# Editing a minibinder against a DUF2750 domain-containing protein

The target is a DUF2750 domain-containing protein from Bacillales.

Target sequence: MKIQKKLPKYKLQPLRIPSGWETSYNSLTELDPELLNKDDYDKWLNFTEDLLQIKNSKKNILLDVGWYPEADPEGVYGLDVVEDFNWENPVTSFETKQKGELIEKIELLMWQLS

Starting binder: MKNMFESYEELFGEPIQILKDNPEGQELINEFNSIMKQLKEMKKDPKSKVDDEVHELKSRIRIVGLSLLELAEKAQQ

Folding the sequences together gives this model.
Amino acid sequence: MKIQKKLPKYKLQPLRIPSGWETSYNSLTELDPELLNKDDYDKWLNFTEDLLQIKNSKKNILLDVGWYPEADPEGVYGLDVVEDFNWENPVTSFETKQKGELIEKIELLMWQLS
Amino acid sequence: MKNMFESYEELFGEPIQILKDNPEGQELINEFNSIMKQLKEMKKDPKSKVDDEVHELKSRIRIVGLSLLELAEKAQQ
Repeated sequence: MKIQKKLPKYKLQPLRIPSGWETSYNSLTELDPELLNKDDYDKWLNFTEDLLQIKNSKKNILLDVGWYPEADPEGVYGLDVVEDFNWENPVTSFETKQKGELIEKIELLMWQLS
Repeated sequence: MKNMFESYEELFGEPIQILKDNPEGQELINEFNSIMKQLKEMKKDPKSKVDDEVHELKSRIRIVGLSLLELAEKAQQ
């Protein structure tokens, strides 16, 4: 084991992003929470409330993805669809522990809300 | 005085206990707590979700957290 002075080298999760959408923040890695052990402490540091933000500027829509509670192995991915920065009243909310289900939902919503 | 990273206490408790008397470890814990305090204040504003400074602080805190875990593992050797 060696000391590291930089963020872990995990690849970002590939996403199919249709025209009209762009990422404004992306730290959603390929790490799968269902494949981690509770004591994989260094890997759980990658599971924050701020994982992925994708926006459609013409429609003023933001998809906001995070893991809740932060770094908690018992947490879940949360996905909110936010219009006009109305974070208190998202038009759609979705939760899952399954990365595959999360990715499918993100991509479906971008197509549906295009 | 309570540790400012209590929200991460379950994550860090066992792995970094060895650092309680380690000056470098305590300095990293202080930095972690300082960043957490800043983030808690900034995240009171819902627009913080798209704030580049918040995202940068989140990157910094992950680096500090990783440094703490690596120092703790080295100290166990």

Nothing here is measured; all structures and outcomes are computed predictions.

## Step 1: L11K and F12L

If this pair of edits is tested, it should come out about level with the parent, meaning the best design so far, here the starting binder. In helix 1, L11 rests against target Y41 and F12 against target L45. K11 only grazes target A71, D72 and P73, and L12 finds no lasting partner. New packing elsewhere, including binder M4 on target E49, may compensate. Neither edit is kept.

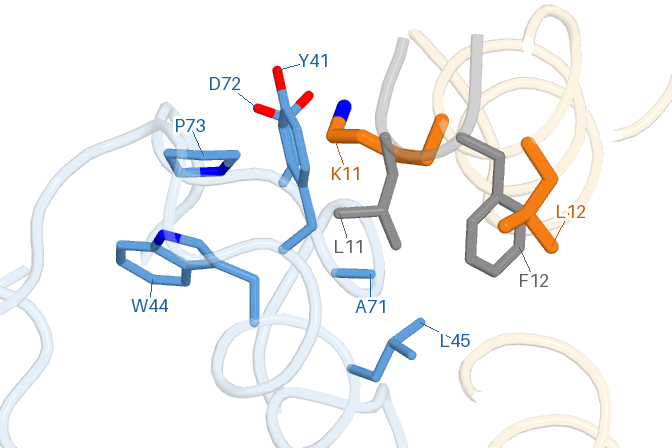
L11K and F12L near target Y41, L45 and D72, with old side chains in gray, new ones in orange and target residues in blue. Here and below, any dashes link polar atoms that lie close in one sampled model; some don't hold up in repeat predictions, and the text doesn't count them.

## Step 2: I63N

Predicted binding after I63N is greatly improved. The helix 4 isoleucine only brushes target K5 and L7, whereas asparagine packs against target K6 and hydrogen-bonds to the L7 backbone. A small amide probably suits this loop because it can pair with exposed backbone groups, which a hydrocarbon cannot. Elsewhere, binder M4 gains a backbone hydrogen bond to target E49, while binder K43 loses its salt bridges. I63N is carried forward.

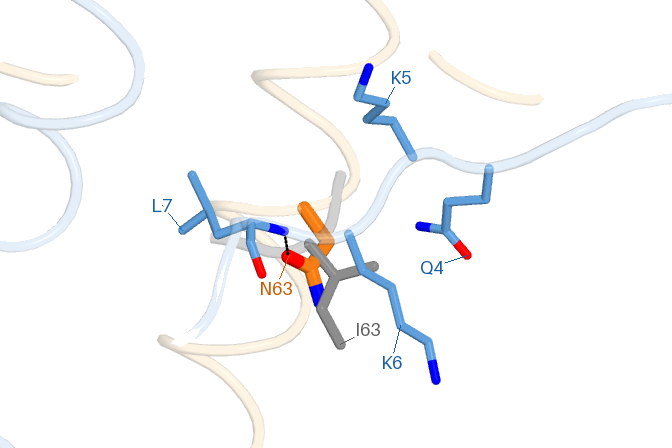
I63N beside target Q4, K5, K6 and L7.

## Step 3: N63V and A75V

The modelled effect of these edits is reduced target engagement relative to the parent. V63 lies against target K5, but its side chain cannot hydrogen-bond to the L7 backbone, and binder S67 loses its bond to the target K5 backbone too. Position 75 makes no consistent contact either way, so N63V is the likelier cause, although it is not tried alone. Both edits are dropped.

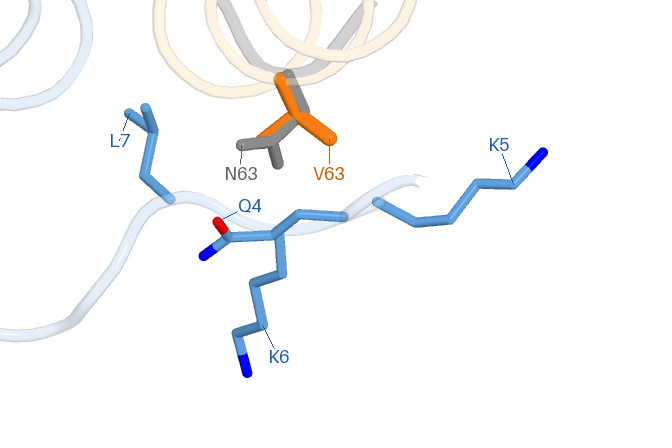
N63V with target residues Q4 through L7.

## Step 4: K2E and E73R

The computed change in binding is a large decrease. Binder K2 leans on target P69 and forms a salt bridge with target D72. Glutamate does neither, plausibly because the aspartate repels it. E73R, in helix 4, gives up only a faint contact with target Y41. The contacts point toward K2E without isolating it, and the parent stays.

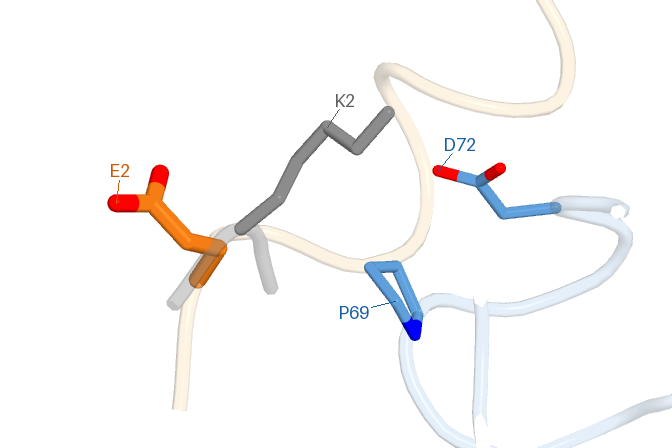
K2E near target P69 and D72.

## Step 5: K49T

As a variant of the parent, K49T is predicted to be a much weaker binder. From helix 3, K49 forms salt bridges with target D50 and D64, hydrogen-bonds to the target E49 backbone and lies along target W87, while its own backbone bonds to target Q53. Threonine keeps only glancing contact with Q53 and W87. It seems to lack both the reach and the charge for this acidic site, and is discarded.

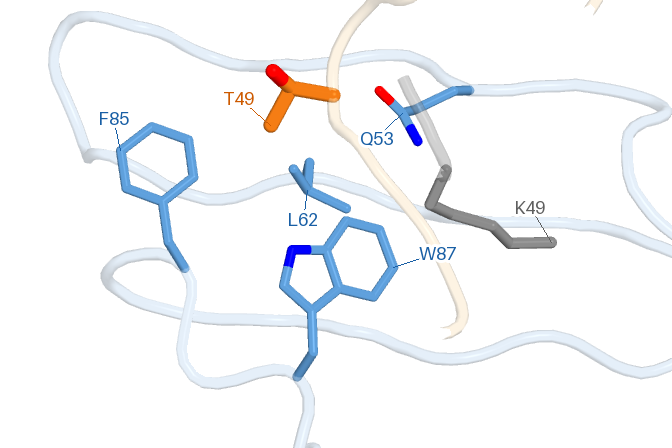
K49T near target Q53, L62, F85 and W87, with the old binder laid onto the new pose.

## Step 6: R62K

If R62K is tested, it should come out behind the parent. Both side chains reach from helix 4 to target L7, L45 and T48, but lysine lacks arginine's hydrogen bond to the L45 backbone. The bond from binder M4 to target E49 also disappears. Charge is conserved, so the broader shape and extra donors of arginine's guanidinium group may be what matters. R62 stays.

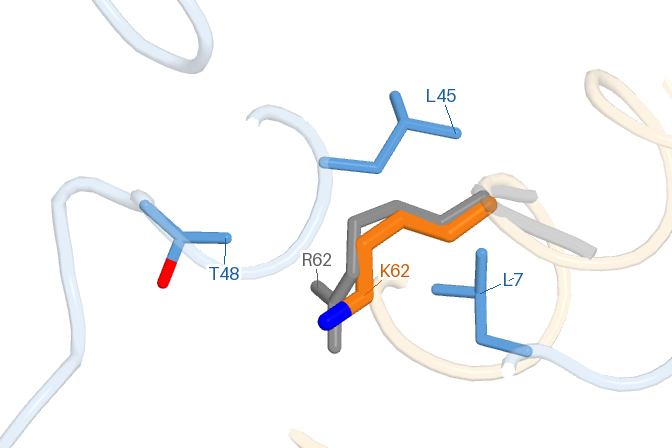
R62K among target L7, L45 and T48.

## Step 7: Y8S and K49S

Predicted binding after these edits is sharply reduced. The variant cannot be placed on the target with confidence, so its contacts are unknown. In the parent, Y8 packs against and hydrogen-bonds to target E70, and K49 pairs with target D50 and D64. Serine is probably too short for either role, but the loss cannot be divided between the edits. Neither is kept.

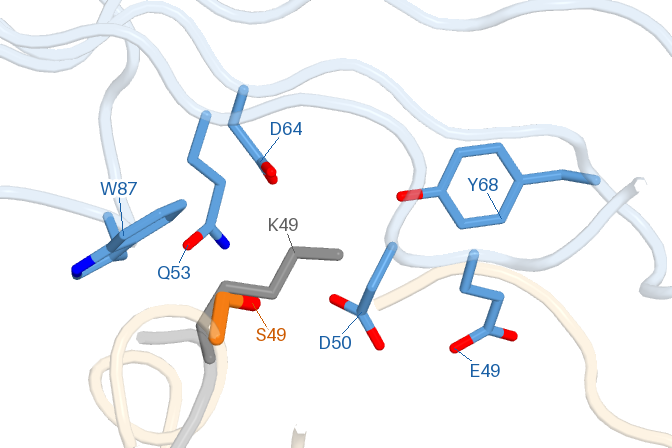
K49S with target E49, D50, Q53, D64, Y68 and W87.

## Step 8: K47D and V64L

Modelled target engagement with this pair is comparable to the parent's. In helix 3, D47 turns a marginal contact with target W87 into a hydrogen bond. In helix 4, L64 loses valine's light touch on target Q4. The added bond brings no evident net benefit, and the parent is unchanged.

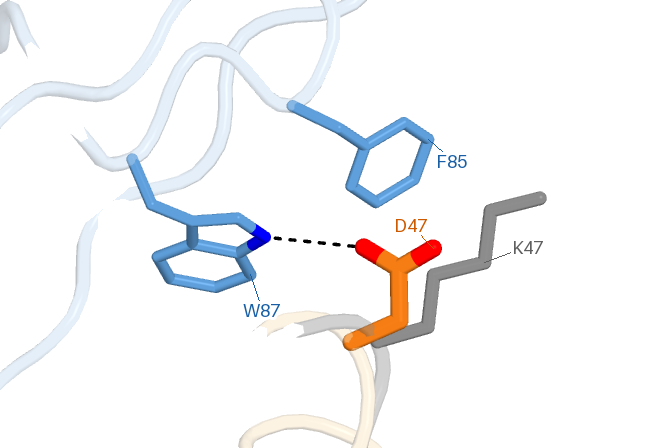
K47D beside target F85 and W87.

## Step 9: E31W and E70D

The computed change in binding is essentially none. In helix 2, E31 scarcely reaches target Q4, while W31 settles against target M1, a chain end that may be too mobile to offer much. Binder D70 retains glutamate's packing and salt bridge with target K5, suggesting that either acid can serve. Neither edit is carried forward.

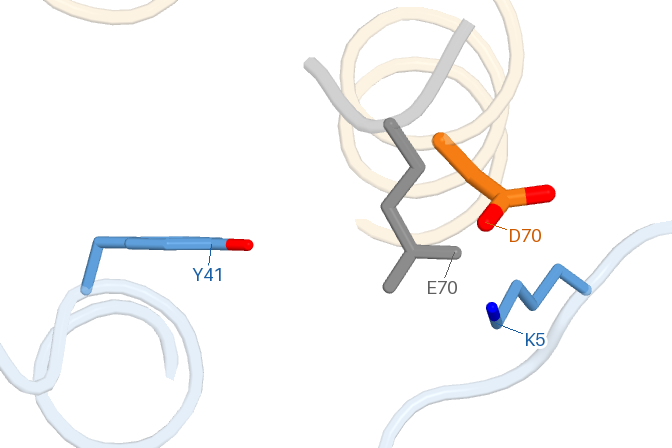
Binder edit E70D with target K5 and Y41.

## Step 10: S7M and K49L

This variant is expected to bind far more weakly than the parent. L49 preserves the backbone bond to target Q53 and the packing against target D64 and W87, but loses both salt bridges and the bond to the target E49 backbone. Position 7 moves from target E70 to P69 and D72, and binder K2 loses its contacts with those same two residues. Lost charge at 49 and displacement of K2 could both contribute. Both edits are dropped.

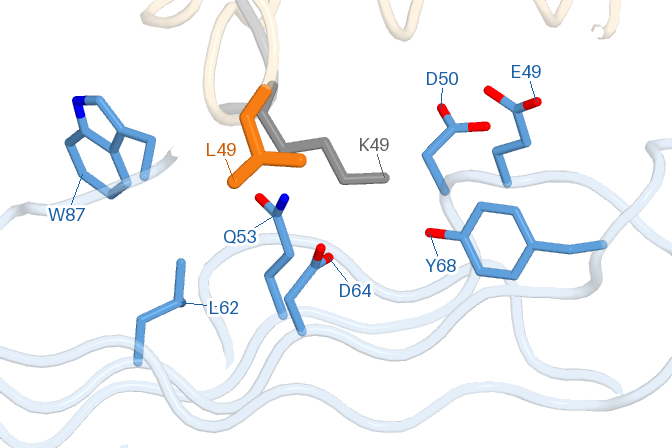
K49L among target E49, D50, Q53, D64 and W87.

## Step 11: K2I and R62T

If these edits are tested, they should come out far behind the parent. I2 loses lysine's hold on target P69 and D72. T62 only skims target L45 and T48, without the hydrogen bond that arginine makes, and the binder shifts on the target. Removing two long, positive side chains may loosen two anchors at once, but their shares are unresolved. The parent stays.

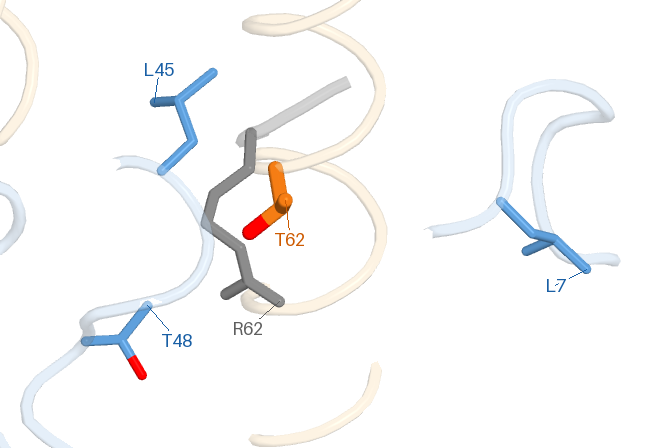
R62T near target L7, L45 and T48.

## Step 12: M4F and K47M

Predicted binding after this pair is improved. F4 still packs against target E49 and E70, though without the backbone hydrogen bond to E49. M47 lies against target F85, a natural partner for methionine, where lysine only grazed target W87. Binder K43 and K58 gain salt bridges with target E49, and the binder P46 backbone bonds to target W87.

In exchange, K58 loses its bridge to target E70, and binder R62 its bond to the target L45 backbone, so that bond appears dispensable here. Better nonpolar packing and the rearranged polar contacts may explain the gain, but neither edit can be credited alone. Both are carried forward.

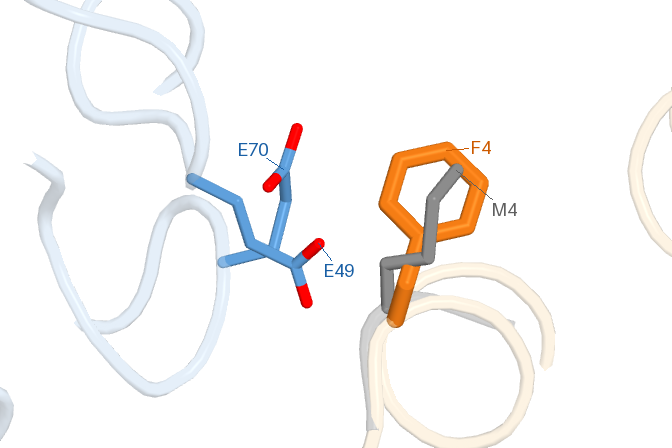
M4F beside target E49 and E70.

## Step 13: M1R

M1R leaves modelled target engagement about the same as the parent's. Methionine rests on target Y68 and P69. Arginine keeps Y68, gives up P69 and adds a salt bridge with target E95. The trade seems even, perhaps because a salt bridge at a flexible terminus is worth little. M1 stays.

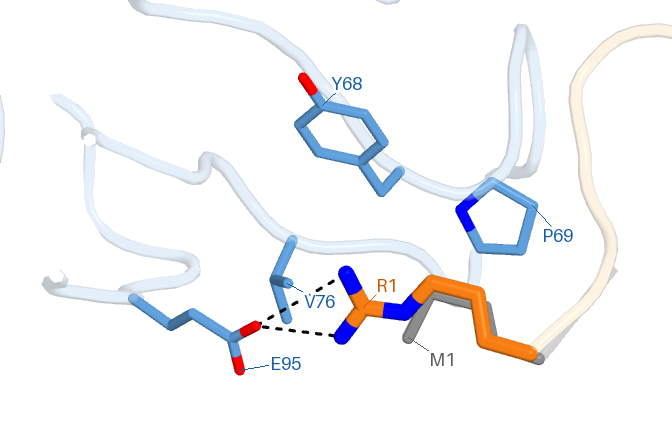
M1R with target Y68, P69, V76 and E95.

## Step 14: R62E

The computed change in binding for R62E is a steep decrease. Arginine packs against target L7 and T48, whereas glutamate hardly reaches L7, L45 or T48. Distant contacts go too, including the hydrogen bonds from binder Y8 to target E70 and from binder P46 to target W87. A shorter, negative side chain probably fits poorly on this acid-rich face. The edit is discarded.

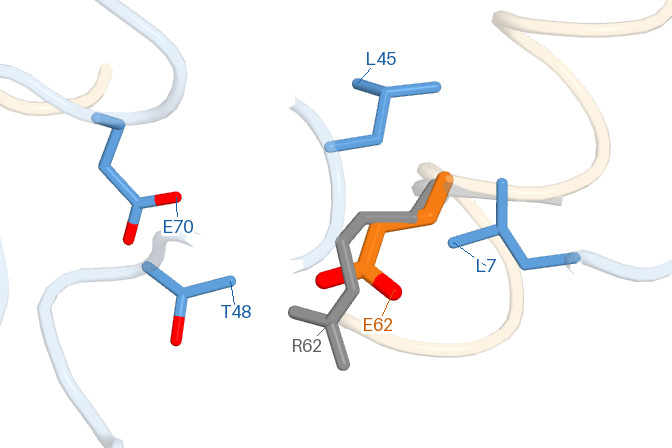
R62E with target L7, L45, T48 and E70.

## Step 15: H55Y

As a variant of the parent, H55Y is predicted to be a weaker binder. Tyrosine keeps this helix 4 position against target Y25 and D50 and adds a hydrogen bond to target Q53, but binder K49 stops packing against target D64. The larger ring may disturb the K49 site, though the contacts do not clearly explain the result. H55 stays.

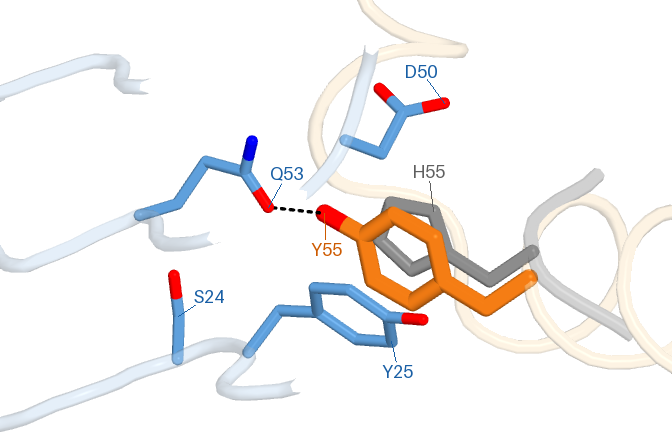
H55Y beside target S24, Y25, D50 and Q53.

## Step 16: L69H

If L69H is tested, it should come out roughly level with the parent. Histidine packs against target Y41 from helix 4, as leucine does, and adds a hydrogen bond to it. The cost of taking a polar ring out of water may cancel that gain. The edit is not kept.

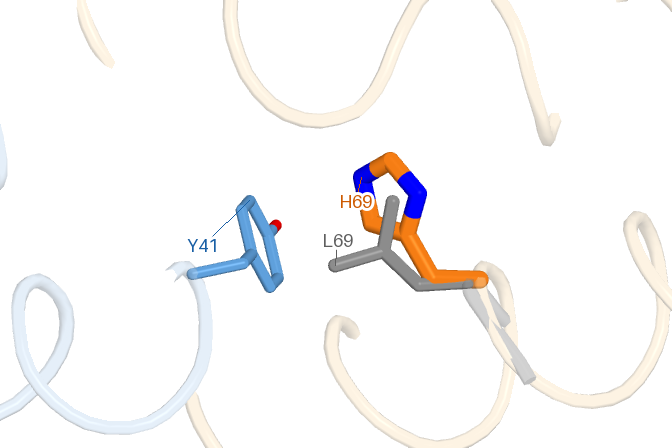
L69H beside target Y41.

## The design with M4F, K47M and I63N

The best design is the one from step 12, carrying M4F, K47M and I63N. It is predicted to bind far better than the start, and its interface is modelled with confidence.

Final binder: MKNFFESYEELFGEPIQILKDNPEGQELINEFNSIMKQLKEMKKDPMSKVDDEVHELKSRIRNVGLSLLELAEKAQQ

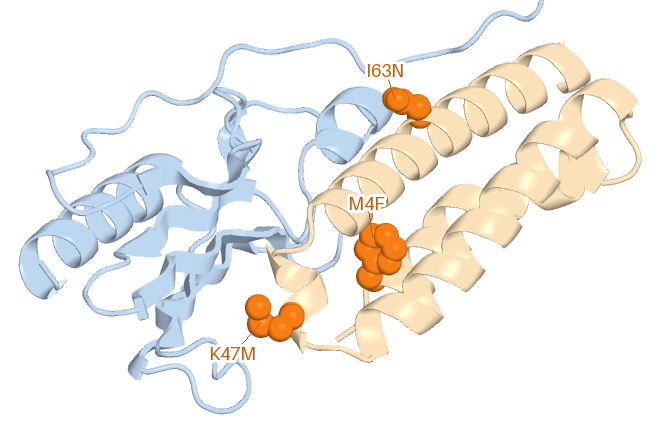
The whole final complex, with the target pale blue, the binder pale orange and the side chains changed by M4F, K47M and I63N as orange spheres.

## What the target wants from a binder

The predictions favor long, positive side chains facing the target's acidic loops. Binder K49, between target D50 and D64, is the clearest case, since every variant replacing it fares far worse. Binder K2, paired with target D72, probably matters too, though it is only changed alongside other edits. At position 62, against target L7 and T48, arginine is preferred even to lysine.

They also favor a small polar side chain at 63, where asparagine bonds to the target L7 backbone, and the nonpolar pair F4 and M47, against target E49 and E70 and target F85 respectively. Binder Y8, P46, V50, H55, K58, L66 and S67 supply further contacts, while positions 1, 69 and 70 tolerate the substitutions tried.

The changes to avoid, by these predictions, are removing or reversing the positive charges at binder positions 2, 49 and 62, placing a branched hydrophobic residue at 63, and enlarging H55 to tyrosine. An extra hydrogen bond or salt bridge does not by itself ensure better predicted binding.